The target is FsC-acetyl coenzyme A-N(2)-transacetylase from Aspergillus fumigatus.

Target sequence: MTIKAQPTLHTARLELVPLGHEHREFTMKLDMDPEVMKMVAFGRPFTEDEAIQVHTWLMNCATSVPGFGTWVGFAEGEFVGWWVLAPVPTTENPKSFRTDRTEYGFRVSPKFWGQGYAKEGAREMVRYAFEELGLAEVIGETMTINMASRAVMAGCGLTHVETFFNKYDTPPPGIEEGEVRYSITREEWLRMQKPSMTRSRWFPAFASWLPRLLLSRLWSYIFQGRRLAAGAASP

Starting minibinder sequence: ERVVPFVEPIRREDDPADRTSFRALLLDADTLEPLGLLAEFEDPNQWYLATYDPETGELTVTAVRRPFR

The predicted pose of the binder on its target:
Amino acid sequence: MTIKAQPTLHTARLELVPLGHEHREFTMKLDMDPEVMKMVAFGRPFTEDEAIQVHTWLMNCATSVPGFGTWVGFAEGEFVGWWVLAPVPTTENPKSFRTDRTEYGFRVSPKFWGQGYAKEGAREMVRYAFEELGLAEVIGETMTINMASRAVMAGCGLTHVETFFNKYDTPPPGIEEGEVRYSITREEWLRMQKPSMTRSRWFPAFASWLPRLLLSRLWSYIFQGRRLAAGAASP
Amino acid sequence: ERVVPFVEPIRREDDPADRTSFRALLLDADTLEPLGLLAEFEDPNQWYLATYDPETGELTVTAVRRPFR
Repeated sequence: MTIKAQPTLHTARLELVPLGHEHREFTMKLDMDPEVMKMVAFGRPFTEDEAIQVHTWLMNCATSVPGFGTWVGFAEGEFVGWWVLAPVPTTENPKSFRTDRTEYGFRVSPKFWGQGYAKEGAREMVRYAFEELGLAEVIGETMTINMASRAVMAGCGLTHVETFFNKYDTPPPGIEEGEVRYSITREEWLRMQKPSMTRSRWFPAFASWLPRLLLSRLWSYIFQGRRLAAGAASP
Repeated sequence: ERVVPFVEPIRREDDPADRTSFRALLLDADTLEPLGLLAEFEDPNQWYLATYDPETGELTVTAVRRPFR
């Protein structure tokens, strides 16, 4: 494995360039916009000093694992947003990073919301992670209530694998519903790239997706003294 | 001349038992070059923002949800 710098990447509408110090005005404008920041960090816009800290962290992602980092997206020369492949700490040592997986993230300017740009850039991040970096897994996390972010993750082929609860000093509004982790493995992603002969269906009346959500709710109910032992809704 | 705090994890080669050490640095706000060390601390959380008042020397470090997405 050779050391790999961030390449410039392209999608149908985006030029994704490695984040540089010269892009700070763009990232700070997003971080100081109250509509953008409703669902992140404090649930309020950052101060200028806070935004500089975030920009520094986004820059430092590029020095964490070869080929990781942050990209700024432009559409016809206009700033659209940024996308990151961020390091993931090992379980054994929070100061060292996994080289086989990444956490992606993104933030899109309000002018470009509702036009599919977040998903377009995120799909390219996933493609690059699997095809060019050879990673085993891409992860995404967001608040449970952030339906827009969850839709982007699902649109990239990631599926919900965990709901979890962290404690923060200044929690954003809605954090009481927890956070969700989505994931896609390289194997799953590769299967999505193949032409499907199917959906060959041998059991068309079967609804196989429902039991996970139902079991989760029933499990919570048991801790309140009402849970049925057999998971009443049965997979 | 303008300064900004920045919190990052520490990897110490001379103390392999250290598992959760972080430091707060003072940076030049324009160049992002380190100007000095403000504090070291231990915390299980993985992401922080800080506030530093250069007139009083007061540093506050806040564990926040990472601002991705």

All structures and binding outcomes here are computed predictions, not measurements.

## Step 1: Val4His

Val4His, in the binder's first strand, ranks lower than the starting design, which remains the reference. Val4 rests against Asp49 and Ile52 on a target helix. With histidine, the binder cannot be placed reliably, so there are no new contacts to compare. A compact, nonpolar side chain that favors strands plausibly suits this spot better than a larger, polar ring.

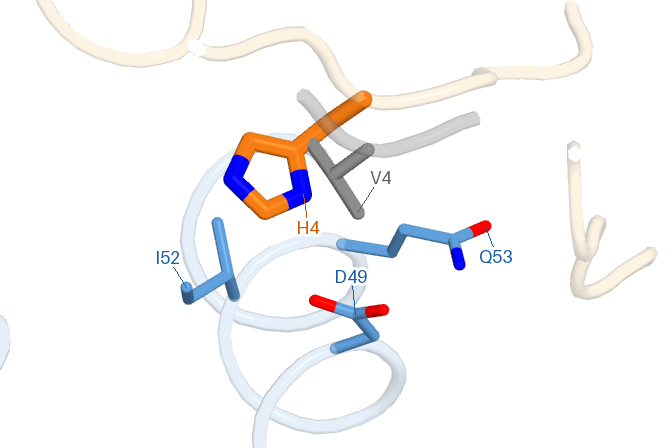
Val4His, with the old side chain in gray, the new one in orange, and target residues Asp49, Ile52 and Gln53 in blue. Only one of the repeated predictions is pictured each time, with dashes for its possible hydrogen bonds; the text goes by what most predictions agree on, which may be fewer bonds.

## Step 2: Arg65Ala

Arg65Ala, in the binder's C-terminal loop, probably reduces predicted binding and is not kept. Arg65 forms a salt bridge with target Glu179, hydrogen-bonds to the backbone of Glu141, and lies against Thr142, Met143 and Tyr168. Of these target partners alanine retains only Tyr168, while adding contact with Pro172 and Ala41, including a backbone hydrogen bond to the latter. These gains may not make up for the loss of a long side chain.

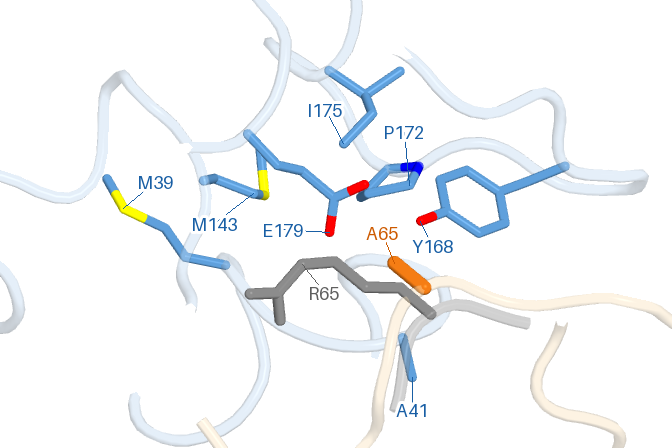
Arg65Ala among target residues including Ala41, Met143, Tyr168, Pro172 and Glu179.

## Step 3: Phe68Val

Phe68Val, near the binder's C-terminus, is computed to be favorable and becomes the reference. The phenylalanine ring touches target Trp57, Ala86, Glu103 and Gly105. Valine keeps the Trp57 contact and forms a backbone-to-backbone hydrogen bond with target Phe106, while binder Arg66 also settles against Trp57. The smaller side chain may let the main chain approach the target strand while still offering a nonpolar surface to the tryptophan.

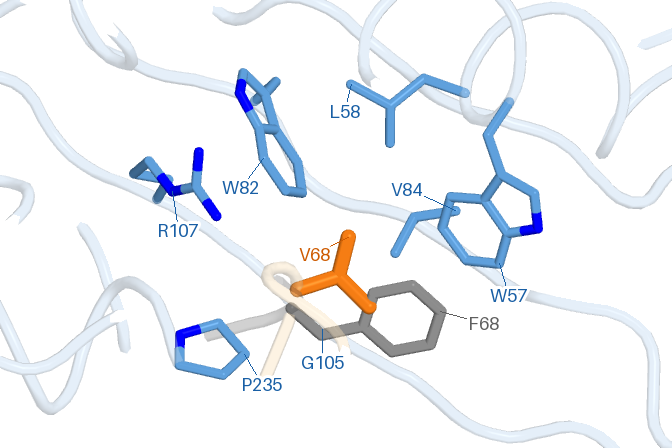
Phe68Val with nearby target residues, including Trp57, Trp82, Val84 and Gly105.

## Step 4: Val68Gly

With Val68Gly, predicted affinity is lower, so the reference keeps valine. Glycine loses both the packing against target Trp57 and the hydrogen bond to Phe106, and only grazes Trp82 and the strand from Gly105 to Arg107. The binder shifts, and its Pro67 lets go of target Phe46 and Arg107. Position 68 seems to need some nonpolar bulk, and glycine's flexibility may also loosen the tail.

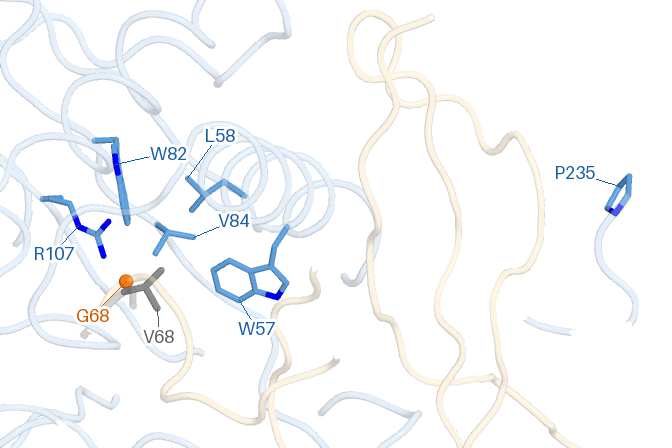
Val68Gly near target residues including Trp57, Trp82, Val84 and Arg107.

## Step 5: Ala17Pro + Arg65Met + Val68Phe

Ala17Pro + Arg65Met + Val68Phe is superior by the score, and all three mutations are carried forward. Binder position 17 has no persistent target contact before or after, though proline could stiffen its loop. Met65 gives up the salt bridge to target Glu179, keeps Met143 and Tyr168, and adds Val40, Ala41 and Pro172, largely nonpolar surroundings that suit methionine. The restored Phe68 meets target Trp57, Val84, Ala86, Glu103 and Gly105, and binder Arg66 gains a salt bridge to target Glu141.

No single mutation can take the credit. Phenylalanine ranks below valine in step 3, so it may either fit better in this new context or be carried by the other changes.

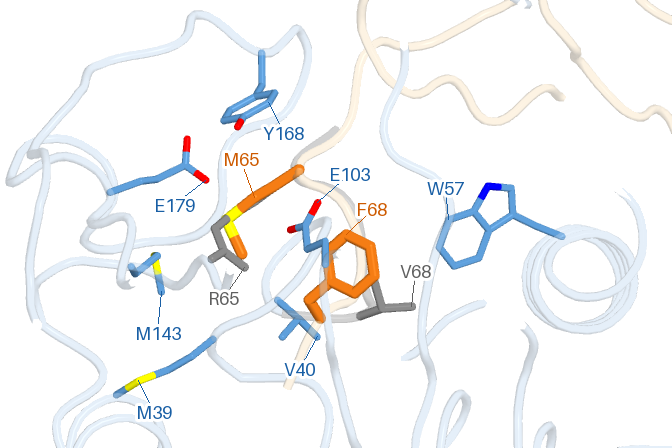
Arg65Met + Val68Phe with target residues including Val40, Trp57, Glu103, Met143 and Tyr168.

## Step 6: Phe22Tyr

Phe22Tyr leaves predicted binding essentially unchanged, and the reference stays as it is. This position, in the binder's second strand, makes no lasting contact with the target as either residue, so the added hydroxyl has no evident partner there. A few contacts change elsewhere, including a new salt bridge from binder Glu8 to target Lys95, with no net benefit.

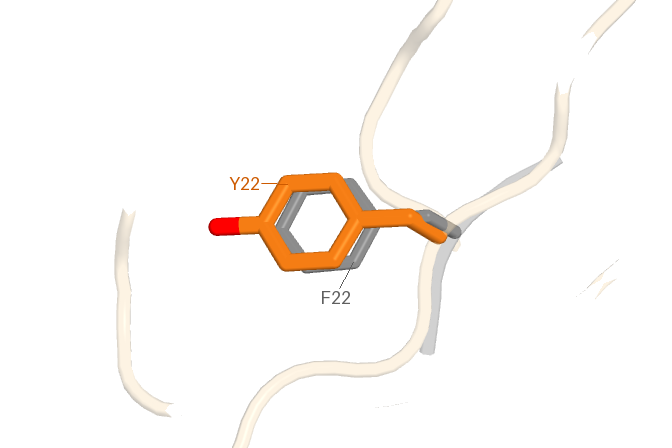
Phe22Tyr, with no target residue close enough to be drawn.

## Step 7: Phe6Tyr

Phe6Tyr, in the binder's first strand, ranks about level with the reference and is not adopted. Both rings lie along Gln53, Thr56 and Trp57 of the target helix, and tyrosine adds a hydrogen bond to target Asn60. That bond may only repay the cost of taking the hydroxyl out of water.

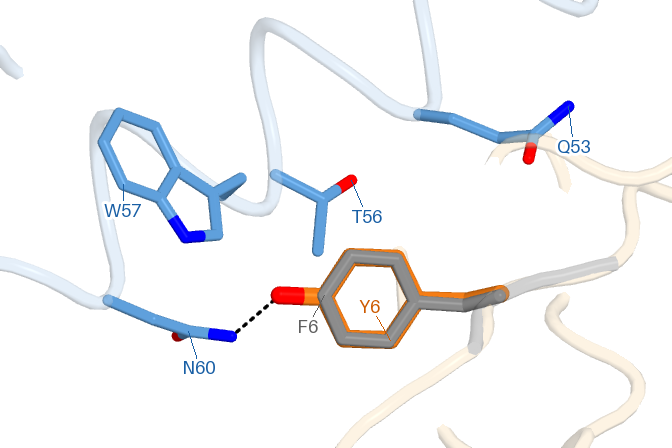
Phe6Tyr beside target Gln53, Thr56, Trp57 and Asn60.

## Step 8: Thr20Tyr + Met65Val + Arg69Phe

Predicted affinity is far lower for Thr20Tyr + Met65Val + Arg69Phe, and the set is dropped. In the binder's second strand, Tyr20 keeps threonine's contact with target Pro94, adds Asn93 and hydrogen-bonds to the backbone of Thr90. Val65 loses target Val40 and Met143 but gains Ile175 and a backbone hydrogen bond to Ala41. The binder's last residue, which as arginine only brushes the target, now lodges against target Trp57, Trp82, Val84, Tyr104 and Gly105.

The binder shifts and loses several polar contacts, including the salt bridge from its Arg2 to target Asp49. Phe69 takes up part of the surface that Phe68 uses in the reference, so competition between the two binder rings is one possible cause, although the mutations' effects cannot be separated.

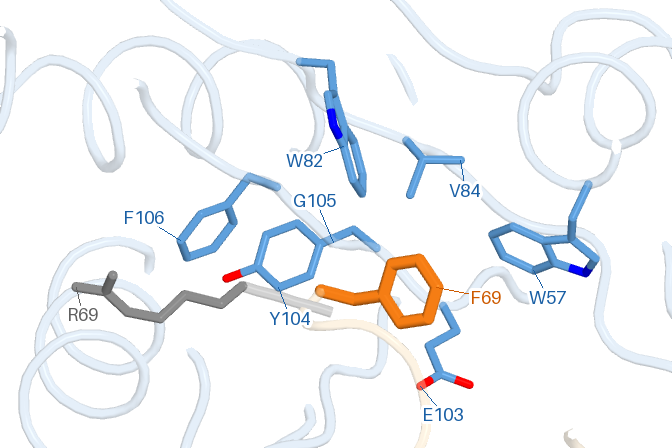
Arg69Phe, with the old binder laid onto the new pose, near target residues including Trp57, Trp82, Val84 and Tyr104.

## Step 9: Asn45Ser + Val64Pro + Met65Tyr

Asn45Ser + Val64Pro + Met65Tyr, all in binder loops, is computed to be unfavorable, and the reference stands. Ser45 loses asparagine's contact with target Pro94, while Pro64 touches target Ala41 and Phe42 just as valine does. Tyr65 keeps methionine's partners, adds target Ile175 and Glu179, and hydrogen-bonds with the backbones of Ala41 and Met143.

Elsewhere, polar links from binder Arg2, Asp30 and Gln46 disappear. Accommodating the ring or proline's restricted backbone may cost more than the new contacts return, and the loss at position 45 could also contribute.

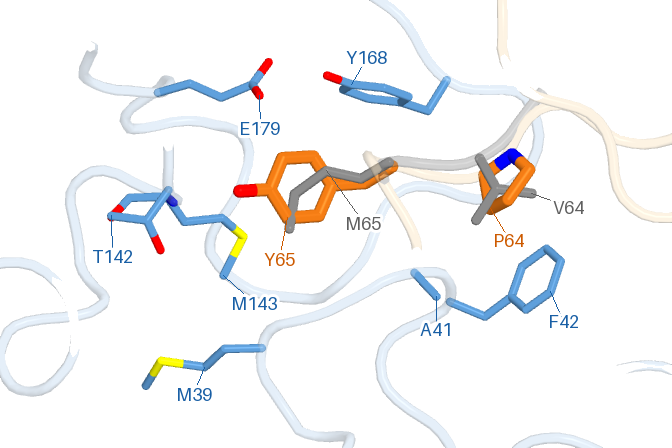
Val64Pro + Met65Tyr with target residues including Ala41, Phe42, Met143, Tyr168 and Glu179.

## Step 10: Pro67Phe

Pro67Phe, in the binder's tail, is inferior by the score and is not kept. Proline touches target Val54, and its backbone hydrogen-bonds to Arg107. Phenylalanine preserves both interactions and also reaches target Phe46 and Trp57, but binder Trp47 loses its own contact with Val54. The ring may crowd that neighbor, or proline's rigidity may help hold the tail in shape.

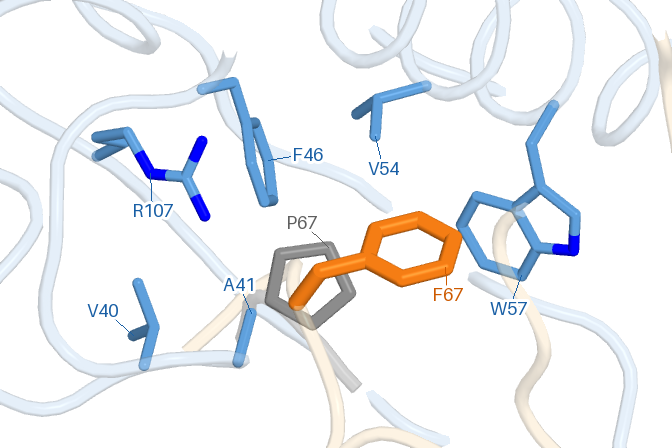
Pro67Phe among target residues including Phe46, Val54, Trp57 and Arg107.

## Step 11: Trp47Met + Ala50Ser + Arg66Val

Trp47Met + Ala50Ser + Arg66Val ranks far lower, leaving the reference in place. Before the change, binder loop residue Trp47 covers target Val54 and Trp57, and the backbone of Ala50, in the binder's fourth strand, hydrogen-bonds to target Gln53. Binder Arg66 forms salt bridges with target Glu103 and Glu141.

The variant has no dependable modelled placement, so its contacts cannot explain the result. Valine cannot form salt bridges and methionine lacks tryptophan's broad face, which makes both plausible causes, but neither is tested alone.

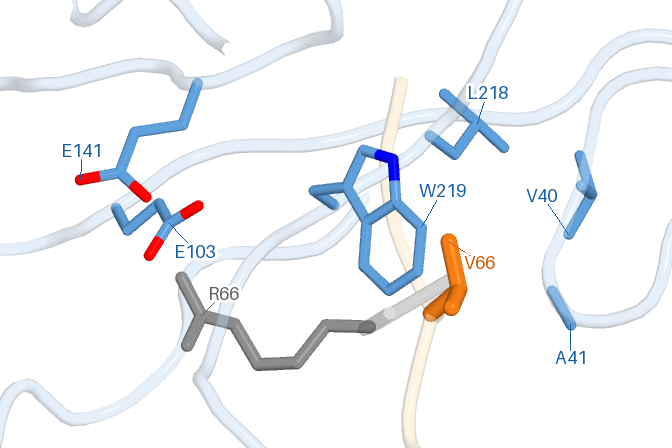
Arg66Val with target residues including Val40, Ala41, Glu103 and Glu141.

## Step 12: Arg11Tyr

Predicted binding is improved by Arg11Tyr, which joins the reference. In the loop after the binder's first strand, arginine lies against target Asn93 and Lys95, whereas tyrosine lies against Lys95 and Phe97. Its neighbors also engage this target loop: binder Glu13 touches Pro94, and the backbones of binder Asp15 and Pro17 hydrogen-bond to target Asn93 and Lys95, respectively. A likely reason for the gain is that tyrosine removes a positive charge beside the lysine and offers a ring to both its aliphatic stem and the phenylalanine.

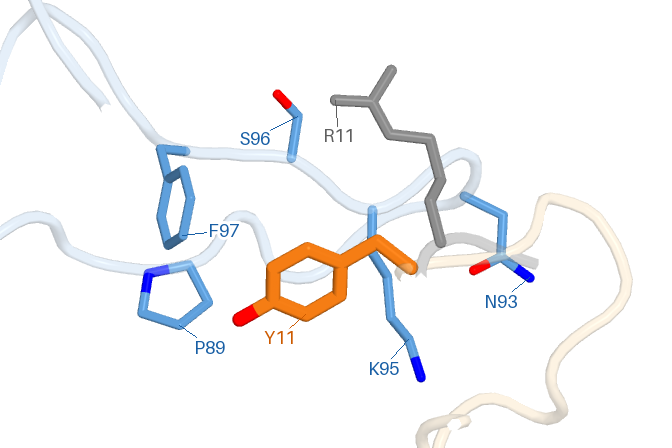
Arg11Tyr beside target Pro89, Asn93, Lys95, Ser96 and Phe97.

## Step 13: Ala29Gln

Ala29Gln, in a binder loop, lowers predicted affinity and is discarded. The backbone hydrogen bond to target Arg24 survives, and the longer side chain reaches target Ile52. However, binder Val4, Phe6 and Tyr11 lose contact with target Asp49, Gln53 and Lys95, respectively. Since Val4 also uses Ile52, glutamine may intrude on the first strand's seat along the helix.

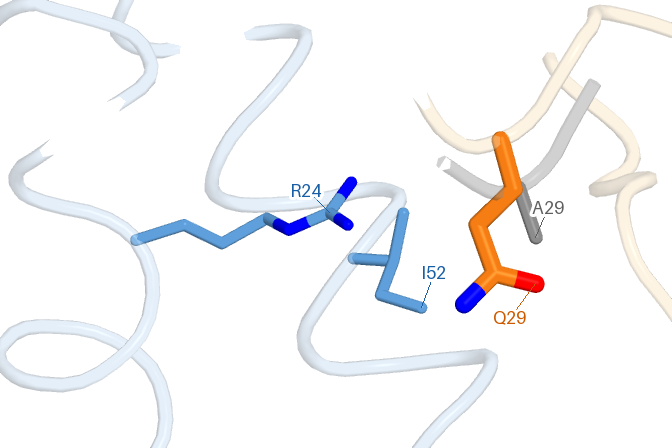
Ala29Gln with target Arg24 and Ile52.

## Step 14: Phe6Leu + Leu27Ser + Met65Tyr

Phe6Leu + Leu27Ser + Met65Tyr is far inferior by the score, and none of it is retained. Leu6 still touches target Gln53 and Thr56 but no longer reaches Trp57. In the binder's second strand, Leu27 only skims target Thr56 and serine makes no stable contact, though a small polar residue here could weaken the binder's own packing. Tyr65 again adds contacts, including target Ile175, Glu179 and a hydrogen bond to the Met143 backbone, while binder Tyr11 loses target Phe97.

Both designs containing Tyr65 rank below their references despite its extra contacts. Each carries other mutations, so its own effect remains uncertain.

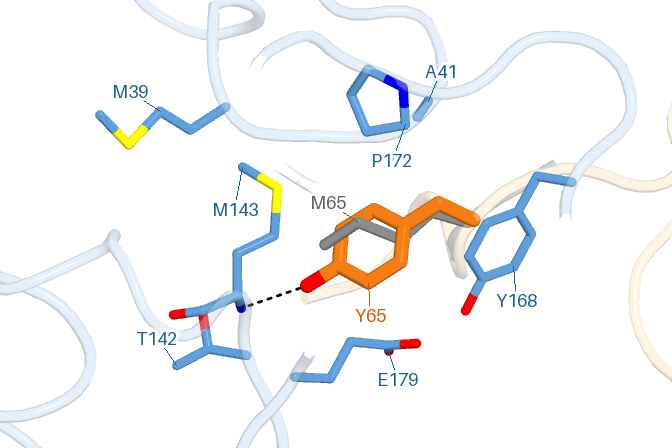
Met65Tyr among target residues including Ala41, Met143, Tyr168, Pro172 and Glu179.

## Step 15: Ala63Lys

Ala63Lys, in the binder's fifth strand, reduces predicted binding, so alanine stays. Both residues hydrogen-bond to target Asp169 through their backbone. Lysine also leans against that aspartate but forms no salt bridge. Further away, binder Glu13, Asp15 and Pro16 lose or exchange contacts with the target loop from Asn93 to Lys95. The local contacts do not explain the decline.

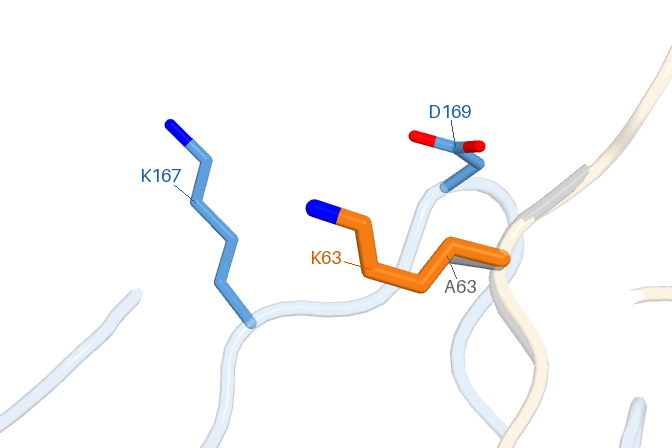
Ala63Lys next to target Lys167 and Asp169.

## The overall best design

The best design is the reference from step 12, which ranks far higher than the start and has a confidently predicted interface. Its net change is Arg11Tyr + Ala17Pro + Arg65Met, with position 68 back at phenylalanine.

Final sequence: ERVVPFVEPIYREDDPPDRTSFRALLLDADTLEPLGLLAEFEDPNQWYLATYDPETGELTVTAVMRPFR

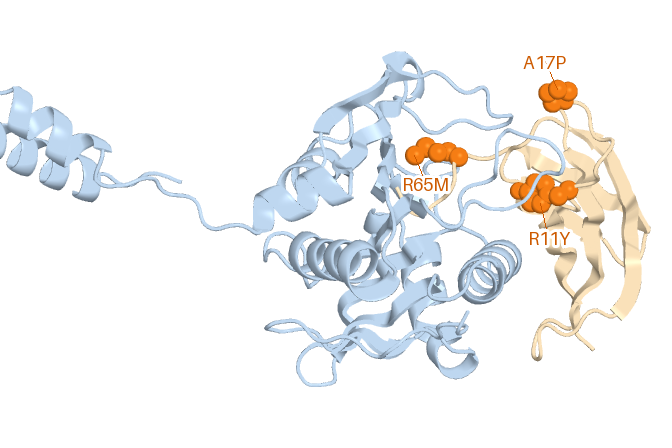
The final complex, with the target in pale blue, the binder in pale orange, and the side chains of Arg11Tyr + Ala17Pro + Arg65Met as orange spheres.

## What the predictions favor

Much of the modelled interface runs through the binder's tail. The best design places a long, flexible, nonpolar Met65 against target Met143, Tyr168 and Pro172, and a positive Arg66 at target Glu103 and Glu141, although neither residue's benefit is isolated. Proline is preferred to phenylalanine at binder position 67. Position 68 favors a nonpolar side chain against target Trp57: valine ranks higher in the direct comparison, and phenylalanine serves in the best design. Binder Arg69 adds further salt bridges to the target's glutamates in that design.

Along the target helix from Asp49 to Trp57, the predictions favor a compact nonpolar residue at binder position 4 and accept phenylalanine or tyrosine at position 6, with binder Trp47 and Leu49 supplying more packing. Facing target Lys95 and Phe97, they prefer a neutral aromatic residue to arginine at binder position 11.

The single changes to avoid in the binder are histidine at 4, glutamine at 29, lysine at 63, phenylalanine at 67, glycine at 68 and probably alanine at 65. Positions 29, 63 and 67 all hydrogen-bond through their backbone, and at each the predictions favor the small original residue over a larger one that touches more of the target.